# Editing a minibinder against a phage ABA sandwich domain-containing protein

The target was a phage ABA sandwich domain-containing protein, or possibly one domain of it.

Target sequence: MKDPELDILIKELETTRDMSIASFDGVLHALAYLLAQTTLPSAENLSKTDAAMLIADEAYPNWSIHIRGRTNDRDGHWHCTLRENDSRDSDAAIGIGRSPVLAQAVLAALMRLAMAQKA

Starting binder sequence: SRERRRRLKAEWKAQMEELLRVQRAARRRGLSAASKEKLKRSILEQLRILEKIQEEILKEAEEEEDEEEEEEEEDVELEFVWQ

Predicted starting complex, target first:
Amino acid sequence: MKDPELDILIKELETTRDMSIASFDGVLHALAYLLAQTTLPSAENLSKTDAAMLIADEAYPNWSIHIRGRTNDRDGHWHCTLRENDSRDSDAAIGIGRSPVLAQAVLAALMRLAMAQKA
Amino acid sequence: SRERRRRLKAEWKAQMEELLRVQRAARRRGLSAASKEKLKRSILEQLRILEKIQEEILKEAEEEEDEEEEEEEEDVELEFVWQ
């Protein structure tokens, strides 16, 4: 899928330290569209991190969530990779996200994976 | 603030090591649904703690001018496997 709106959301996830509730809802709506799902959790009832992890678990139950954090400010702060269990890294679809905020890294990885699978 | 940043990095590393220990325990046995849910919540809570510590480290780094701490804990990777 080639939606410039989706790319803008991913860029915001990966660069903004304090994503607004409106932007977060926009990401959730984009994910609902990409995943063909009716309802996803909202930040209103869960922290953004809890919501992101639950979405990944529900949408990709046979996938592993790889999270790396770093303690310096030279590299991306959080790096999330979504990989299918028992697949090799070189040729498999992989969700990748990098963000100063953990939840946002997970959401960026989710969006990238969902977009790749729809293509 | 250099001393505080060093303490925060050590705390981050200790919390990461604890999270890895919990993750390993969660993978050793077939667990009931209730036990999996309890461990899932514990893992999510520990991720939130790590995120807060990282935020504090970034706040301390905004003062910058410290170049001495660069190589202590750069390559810690946490793998969370949900099934």
């Amino acid at each position: 899928m080639k939606d410039p709106e989706l790319d803008i959301l991913i860029k915001e996830l990966e660069t903004t330290r304090d994503m607004s509730i409106a932007s977060f809802d926009g990401v959730l709506h984009a994910l609902a569209y990409l995943l063909a799902q009716t309802t996803l959790p909202s930040a209103e009832n869960l922290s953004k991190t809890d919501a992101a992890m639950l979405i990944a678990d529900e949408a990709y139950p046979n996938w592993s969530i790889h999270i790396r954090g770093r303690t310096n400010d030279r590299d991306g702060h959080w790096h999330c990779t979504l990989r299918e269990n028992d697949s090799r890294d070189s040729d498999a679809a992989i969700g990748i996200g990098r963000s100063p905020v953990l939840a946002q890294a997970v959401l960026a990885a989710l969006m990238r994976l969902a977009m790749a699978q729809k293509a | 603030s250099r001393e505080r940043r060093r303490r925060l990095k050590a705390e981050w590393k200790a919390q990461m090591e604890e999270l890895l220990r919990v993750q390993r325990a969660a993978r050793r046995r077939g667990l009931s649904a209730a036990s999996k849910e309890k461990l899932k919540r514990s893992i999510l809570e520990q991720l939130r703690i790590l995120e807060k510590i990282q935020e504090e480290i970034l706040k301390e780094a905004e003062e910058e001018e410290d170049e001495e701490e660069e190589e202590e804990e750069e390559d810690v990777e946490l793998e969370f496997v949900w099934q």

All structures and binding outcomes here were predicted, and none was checked by experiment.

## 1. E51N

Binder E51, on helix 2, hydrogen-bonded to target T49 and the backbone of L102, and rested against L102. With E51N in place, the target was predicted to be engaged far better than by the starting design, and this mutant became the best design so far.

N51 kept the L102 contacts but let go of T49. Elsewhere, binder W12 reached target W78, binder L44 met target D50, and binder E62 formed a salt bridge with target R17. A shorter, uncharged side chain probably let the helix settle more snugly.

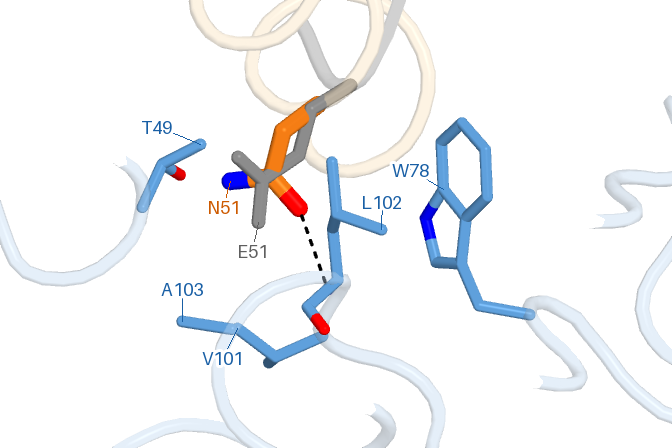
E51N near target T49, W78 and L102, with the old side chain in gray, the new one in orange and target residues in blue. Throughout, dashed lines are the polar contacts of just the one model drawn; some don't hold up in repeat predictions, and the text doesn't count them.

## 2. R48I, E62K, L78H

On binder helix 2, R48 lay against target T49 and formed a salt bridge with D50, while E62 paired with target R17. Binder L78, on the strand, shared a backbone hydrogen bond with target G69. As a result of R48I, E62K and L78H, predicted affinity fell sharply, and the mutant was set aside.

No reliable bound arrangement emerged, so new contacts could not be read. Lysine facing R17 may have been repelled, but the edits could not be separated.

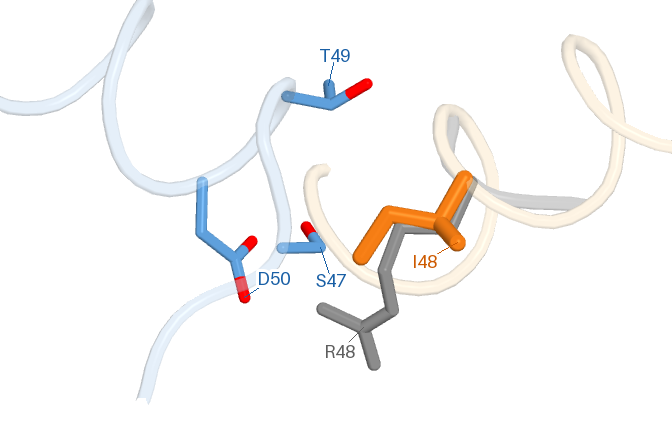
R48I beside target S47, T49 and D50.

## 3. R48F, E55A, Q83V

Binder R48 paired with target D50, E55 on the same helix grazed target R17, and the binder's terminal Q83 brushed target S64 and N85. R48F, E55A and Q83V were evaluated together for their effect on predicted binding, and the call was strongly unfavorable. None was kept.

F48 exchanged T49 and D50 for target S47, A55 had no lasting contact, and V83 stayed peripheral. A bulky nonpolar ring at this polar patch was a plausible cause, though it was not tested alone.

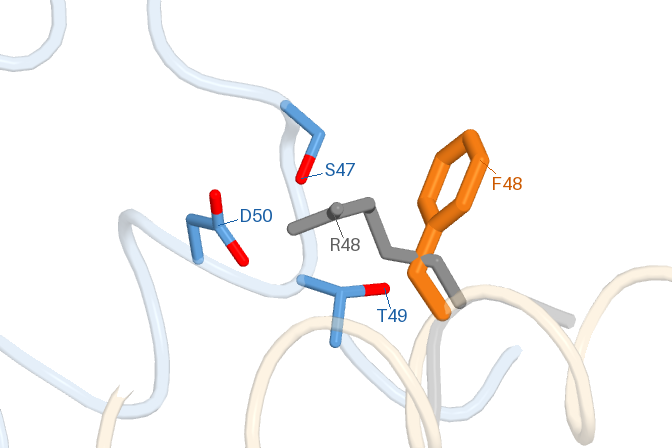
R48F beside target S47, T49 and D50.

## 4. V76Y, V81H, W82T

Binder V76, in the loop before the strand, hydrogen-bonded through its backbone to target T71. On the binder strand, V81 lay against target H66, while W82 covered target M53, D57 and I65 and hydrogen-bonded to D57 and the I65 backbone. With V76Y, V81H and W82T in place, modelled engagement was far worse than for the best design so far, which stood.

The binder shifted. Y76 paired with target G69, T82 paired with target W63, and H81 only skimmed the surface. The strand appeared to have slipped out of register, perhaps for want of its tryptophan anchor.

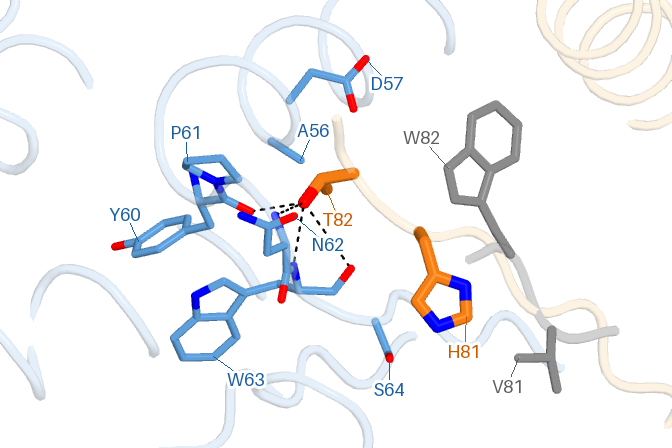
W82T and V81H near target D57, Y60, N62, W63 and S64, with the old binder overlaid on the new pose.

## 5. W82L

Binder W82 spanned the target's helix, at M53 and D57, and its strand, at I65. As a result of W82L, computed affinity dropped steeply, and tryptophan was retained.

L82 still touched D57 and I65 but lost M53 and the hydrogen bonds. Farther away, binder V76 came unpaired from target T71. Leucine lacks both the broad ring and the NH donor of tryptophan, which probably helped hold the strand in place.

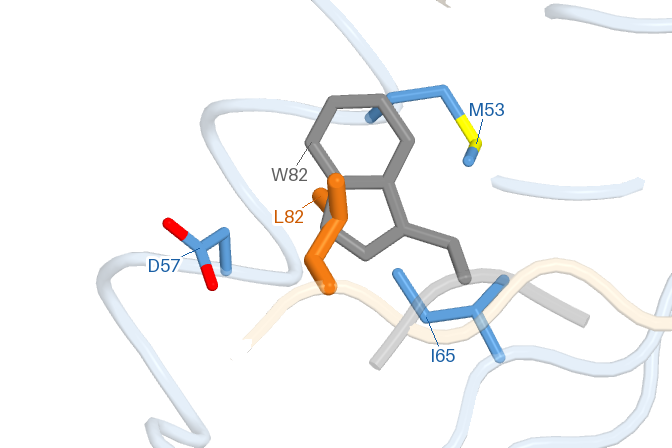
W82L among target M53, D57 and I65.

## 6. L78F

Binder L78 paired its backbone with target G69. L78F was evaluated for its effect on modelled binding, and the call was heavily unfavorable, so leucine stayed.

F78 lost that hydrogen bond and made only faint contact with target I67, R68 and G69. The ring may have wedged the strands apart, which would also fit the earlier mutant containing L78H.

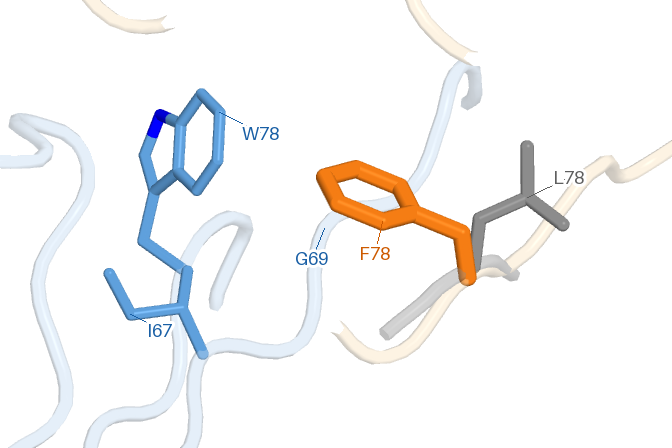
L78F near target I67, G69 and W78.

## 7. Q54Y

Binder Q54, on helix 2, leaned on target W78. With Q54Y in place, the target was predicted to be engaged far less well than by the best design so far, and the edit was dropped.

Y54 touched target G76 and W78 and hydrogen-bonded to the H77 backbone. However, binder L44 left target D50 and L54, and binder E77 left target R68. Tyrosine was probably too long, gaining local contacts while displacing the helix.

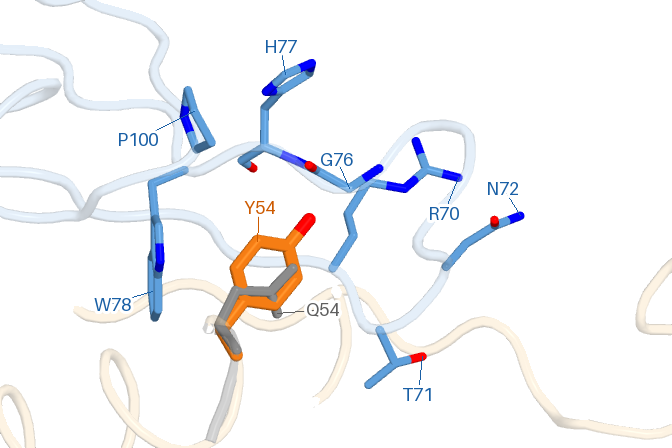
Q54Y near target R70, G76, H77 and W78.

## 8. R48Y

Binder R48 contacted target T49 and formed a salt bridge with D50. As a result of R48Y, expected affinity decreased greatly, and the mutant was discarded.

Y48 only grazed T49, and a new hydrogen bond from binder E79 to target H66 did not compensate. Together with the isoleucine and phenylalanine mutants, this suggested that bulky, largely nonpolar side chains suited this polar spot poorly.

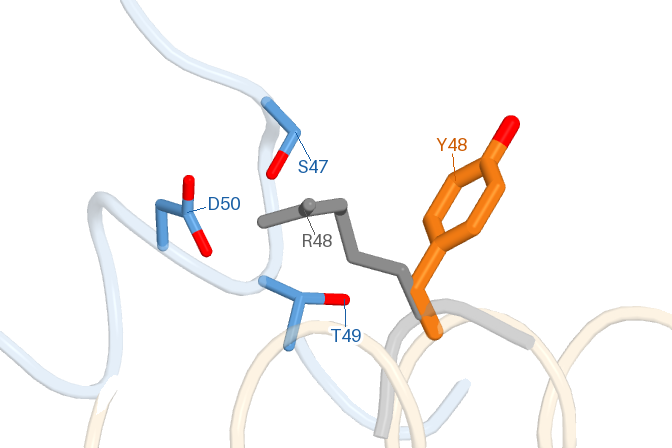
R48Y beside target S47, T49 and D50.

## 9. Q54E, L58R, V76P

On binder helix 2, Q54 touched target W78, and L58 touched target R17 and H77. Binder V76 made backbone hydrogen bonds with target T71. Q54E, L58R and V76P were evaluated for their joint effect on predicted binding, and the call was severely unfavorable. They were not carried forward.

The binder could not be placed with any certainty. Each edit was suspect: glutamate put a charge against W78, arginine faced R17, and proline removed a backbone NH.

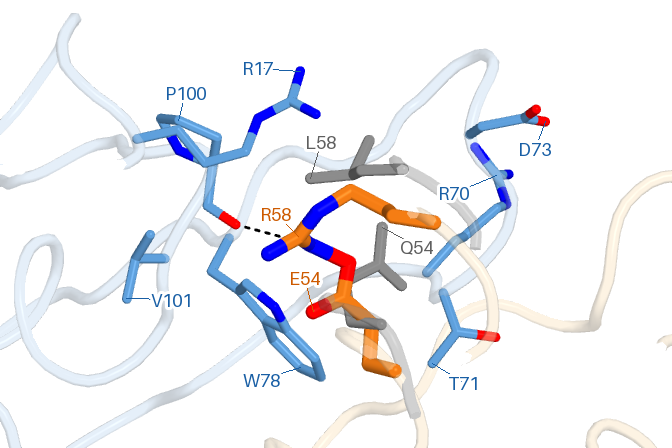
Q54E and L58R near target R17, R70, T71 and W78.

## 10. L44M

Binder L44, on helix 2, sat against D50, M53 and L54 of a target helix. With L44M in place, modelled engagement was worse than for the best design so far, so leucine remained.

M44 kept D50 and L54 but lost M53. Binder L47 also lost target M53, and binder W82 lost its hydrogen bond to target D57. Branched leucine probably fitted this patch better than flexible methionine.

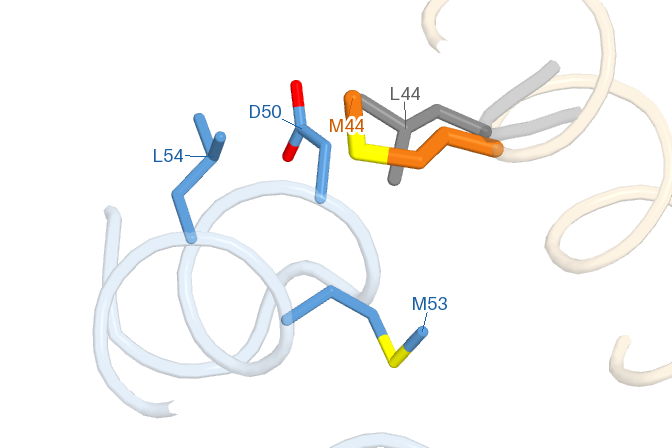
L44M against target D50, M53 and L54.

## 11. R48S, Q54H, L58H

Along binder helix 2, R48 paired with target D50, Q54 rested on target W78, and L58 met target R17 and H77. As a result of R48S, Q54H and L58H, predicted affinity increased, and this mutant became the best design so far.

H54 hydrogen-bonded to target W78 and the R70 backbone, and both histidines touched target G76. Binder K9 and E73 gained hydrogen bonds to target N72, although binder K40 lost its salt bridge with target D57. S48 merely brushed target T49, so the D50 salt bridge was dispensable here. Histidine at 54 may have offered hydrogen bonding without tyrosine's length, but no edit could be credited individually.

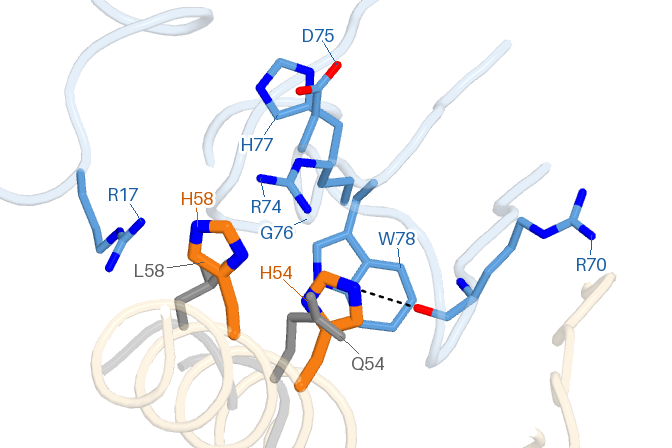
Q54H and L58H near target R17, R70, G76, H77 and W78.

## 12. W12F, E73P, F80L

Binder W12, on helix 1, covered target G69, T71 and W78. Binder E73, in the loop, made a backbone hydrogen bond to target N72, and binder F80, on the strand, made one to target I67. W12F, E73P and F80L were evaluated for their effect on computed binding, and the call was neutral. The best design so far was unchanged.

F12 retained T71 and W78, L80 kept the backbone pairing, and P73 had no stable contact. Binder I57 gained target T71. The contacts that mattered apparently survived.

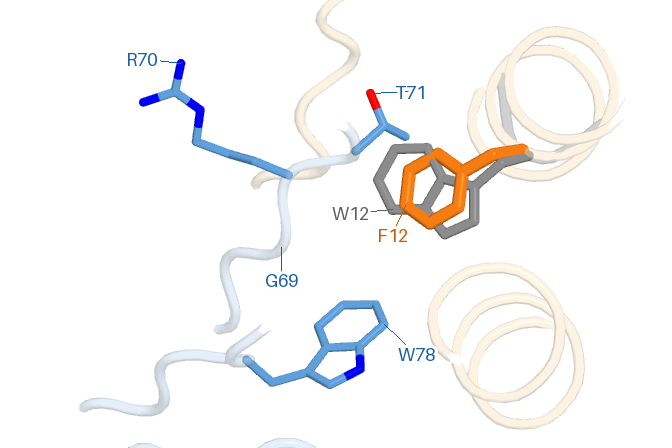
W12F near target G69, T71 and W78.

## 13. K9E, L47Y, L50M

Binder K9, on helix 1, touched target T71 and hydrogen-bonded to N72. On binder helix 2, L47 met target L102, and L50 lay just within reach of target W78. With K9E, L47Y and L50M in place, predicted engagement was far poorer than for the best design so far, and none was adopted.

Y47 spread across target M53, I67 and L102, while M50 changed little. E9 lost N72, and binder E73, D75 and V76 lost hydrogen bonds to target T71 or N72. Glutamate may have repelled the binder's own acidic loop, or tyrosine may have crowded the interface.

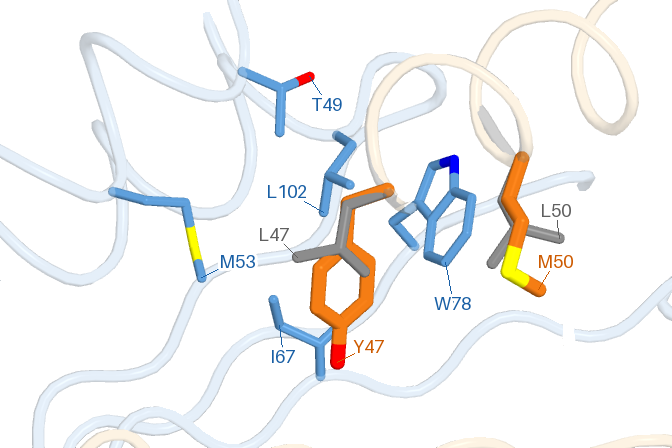
L47Y and L50M near target M53, I67, W78 and L102.

## 14. W12Q, D75T, V81E

Binder W12 covered target G69, T71 and W78. In the binder loop, D75 formed a salt bridge with target R70 and hydrogen-bonded to the N72 backbone. Binder V81 rested on target H66. As a result of W12Q, D75T and V81E, modelled affinity declined sharply, and the mutant was abandoned.

Q12 kept only T71. T75 hydrogen-bonded to N72 but lost the salt bridge, while E81 touched target S64 and H66. Binder K9 also lost its hold on target T71 and N72. Removing either the aromatic ring or the loop's charge could have been responsible.

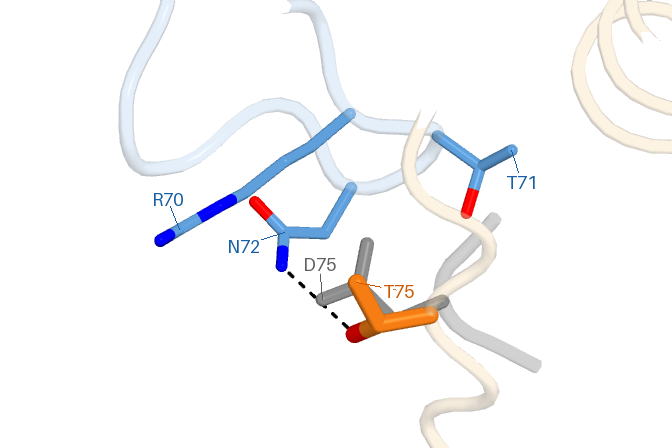
D75T beside target R70, T71 and N72.

## 15. D75E

Binder D75 engaged target R70 and N72. D75E was evaluated for its effect on predicted binding, and the call was neutral, so aspartate stayed.

E75 kept the R70 salt bridge and still touched N72, though without the hydrogen bond. The negative charge seemed to matter more than side-chain length.

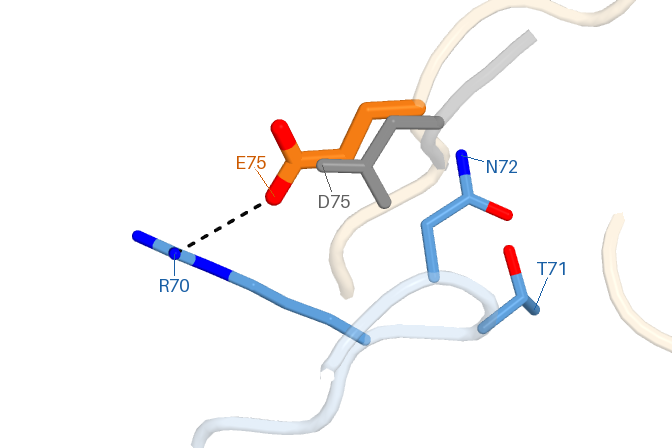
D75E beside target R70, T71 and N72.

## 16. W12F, E77P, Q83H

Binder W12 lay over target G69, T71 and W78. Binder E77, on the strand, formed a salt bridge with target R68 and touched R70, while binder Q83 hydrogen-bonded to target S64. With W12F, E77P and Q83H in place, the target was predicted to be engaged about as well as by the best design so far, which was retained.

F12 again held T71 and W78, H83 kept the S64 bond, and P77 kept only R70. The R68 salt bridge appeared expendable, though new contacts from binder I57 and D75 to target T71 may have offset its loss.

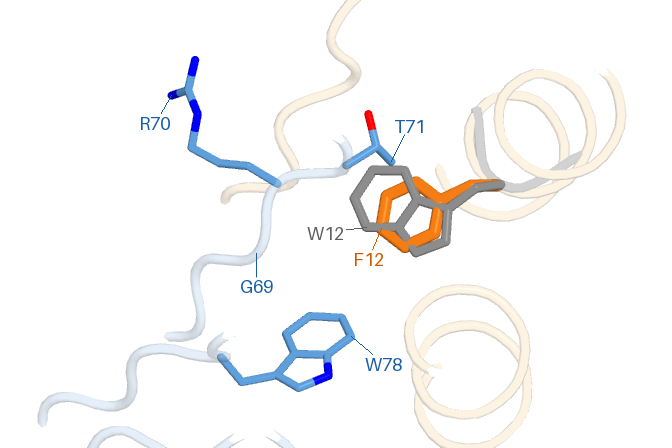
W12F near target G69, R70, T71 and W78.

## What the predictions favor for this target

The best design overall was mutant 11, which carried R48S, E51N, Q54H and L58H. Its interface was modelled with confidence, and it was predicted to bind far better than the starting design.

Final binder sequence: SRERRRRLKAEWKAQMEELLRVQRAARRRGLSAASKEKLKRSILEQLSILNKIHEEIHKEAEEEEDEEEEEEEEDVELEFVWQ

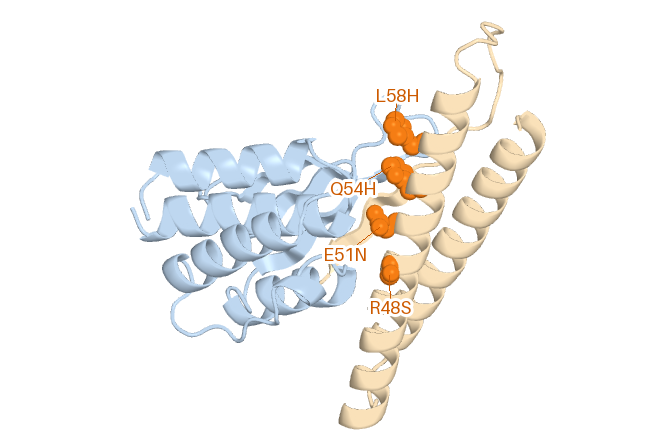
The final complex, with the target in pale blue, the binder in pale orange and side chains that differ from the start as orange spheres.

The predictions favored a binder strand paired along target I65 to T71, with tryptophan at binder 82 reaching target M53 and D57, and leucine at binder 78. On binder helix 2, they favored leucine at 44 against target M53 and L54, and asparagine at 51 by the L102 backbone. Histidines at binder 54 and 58, near target G76 and W78, were favored in combination with serine at 48. Mutants with several edits also pointed to an aromatic at binder 12, over target T71 and W78, and an acid at binder 75, facing target R70.

The predictions disfavored bulky nonpolar side chains at binder 48, tyrosine at 54, a ring at 78, methionine at 44 and smaller replacements at 82. Extra local contacts did not help when the helix or the strand pairing lost its hold elsewhere.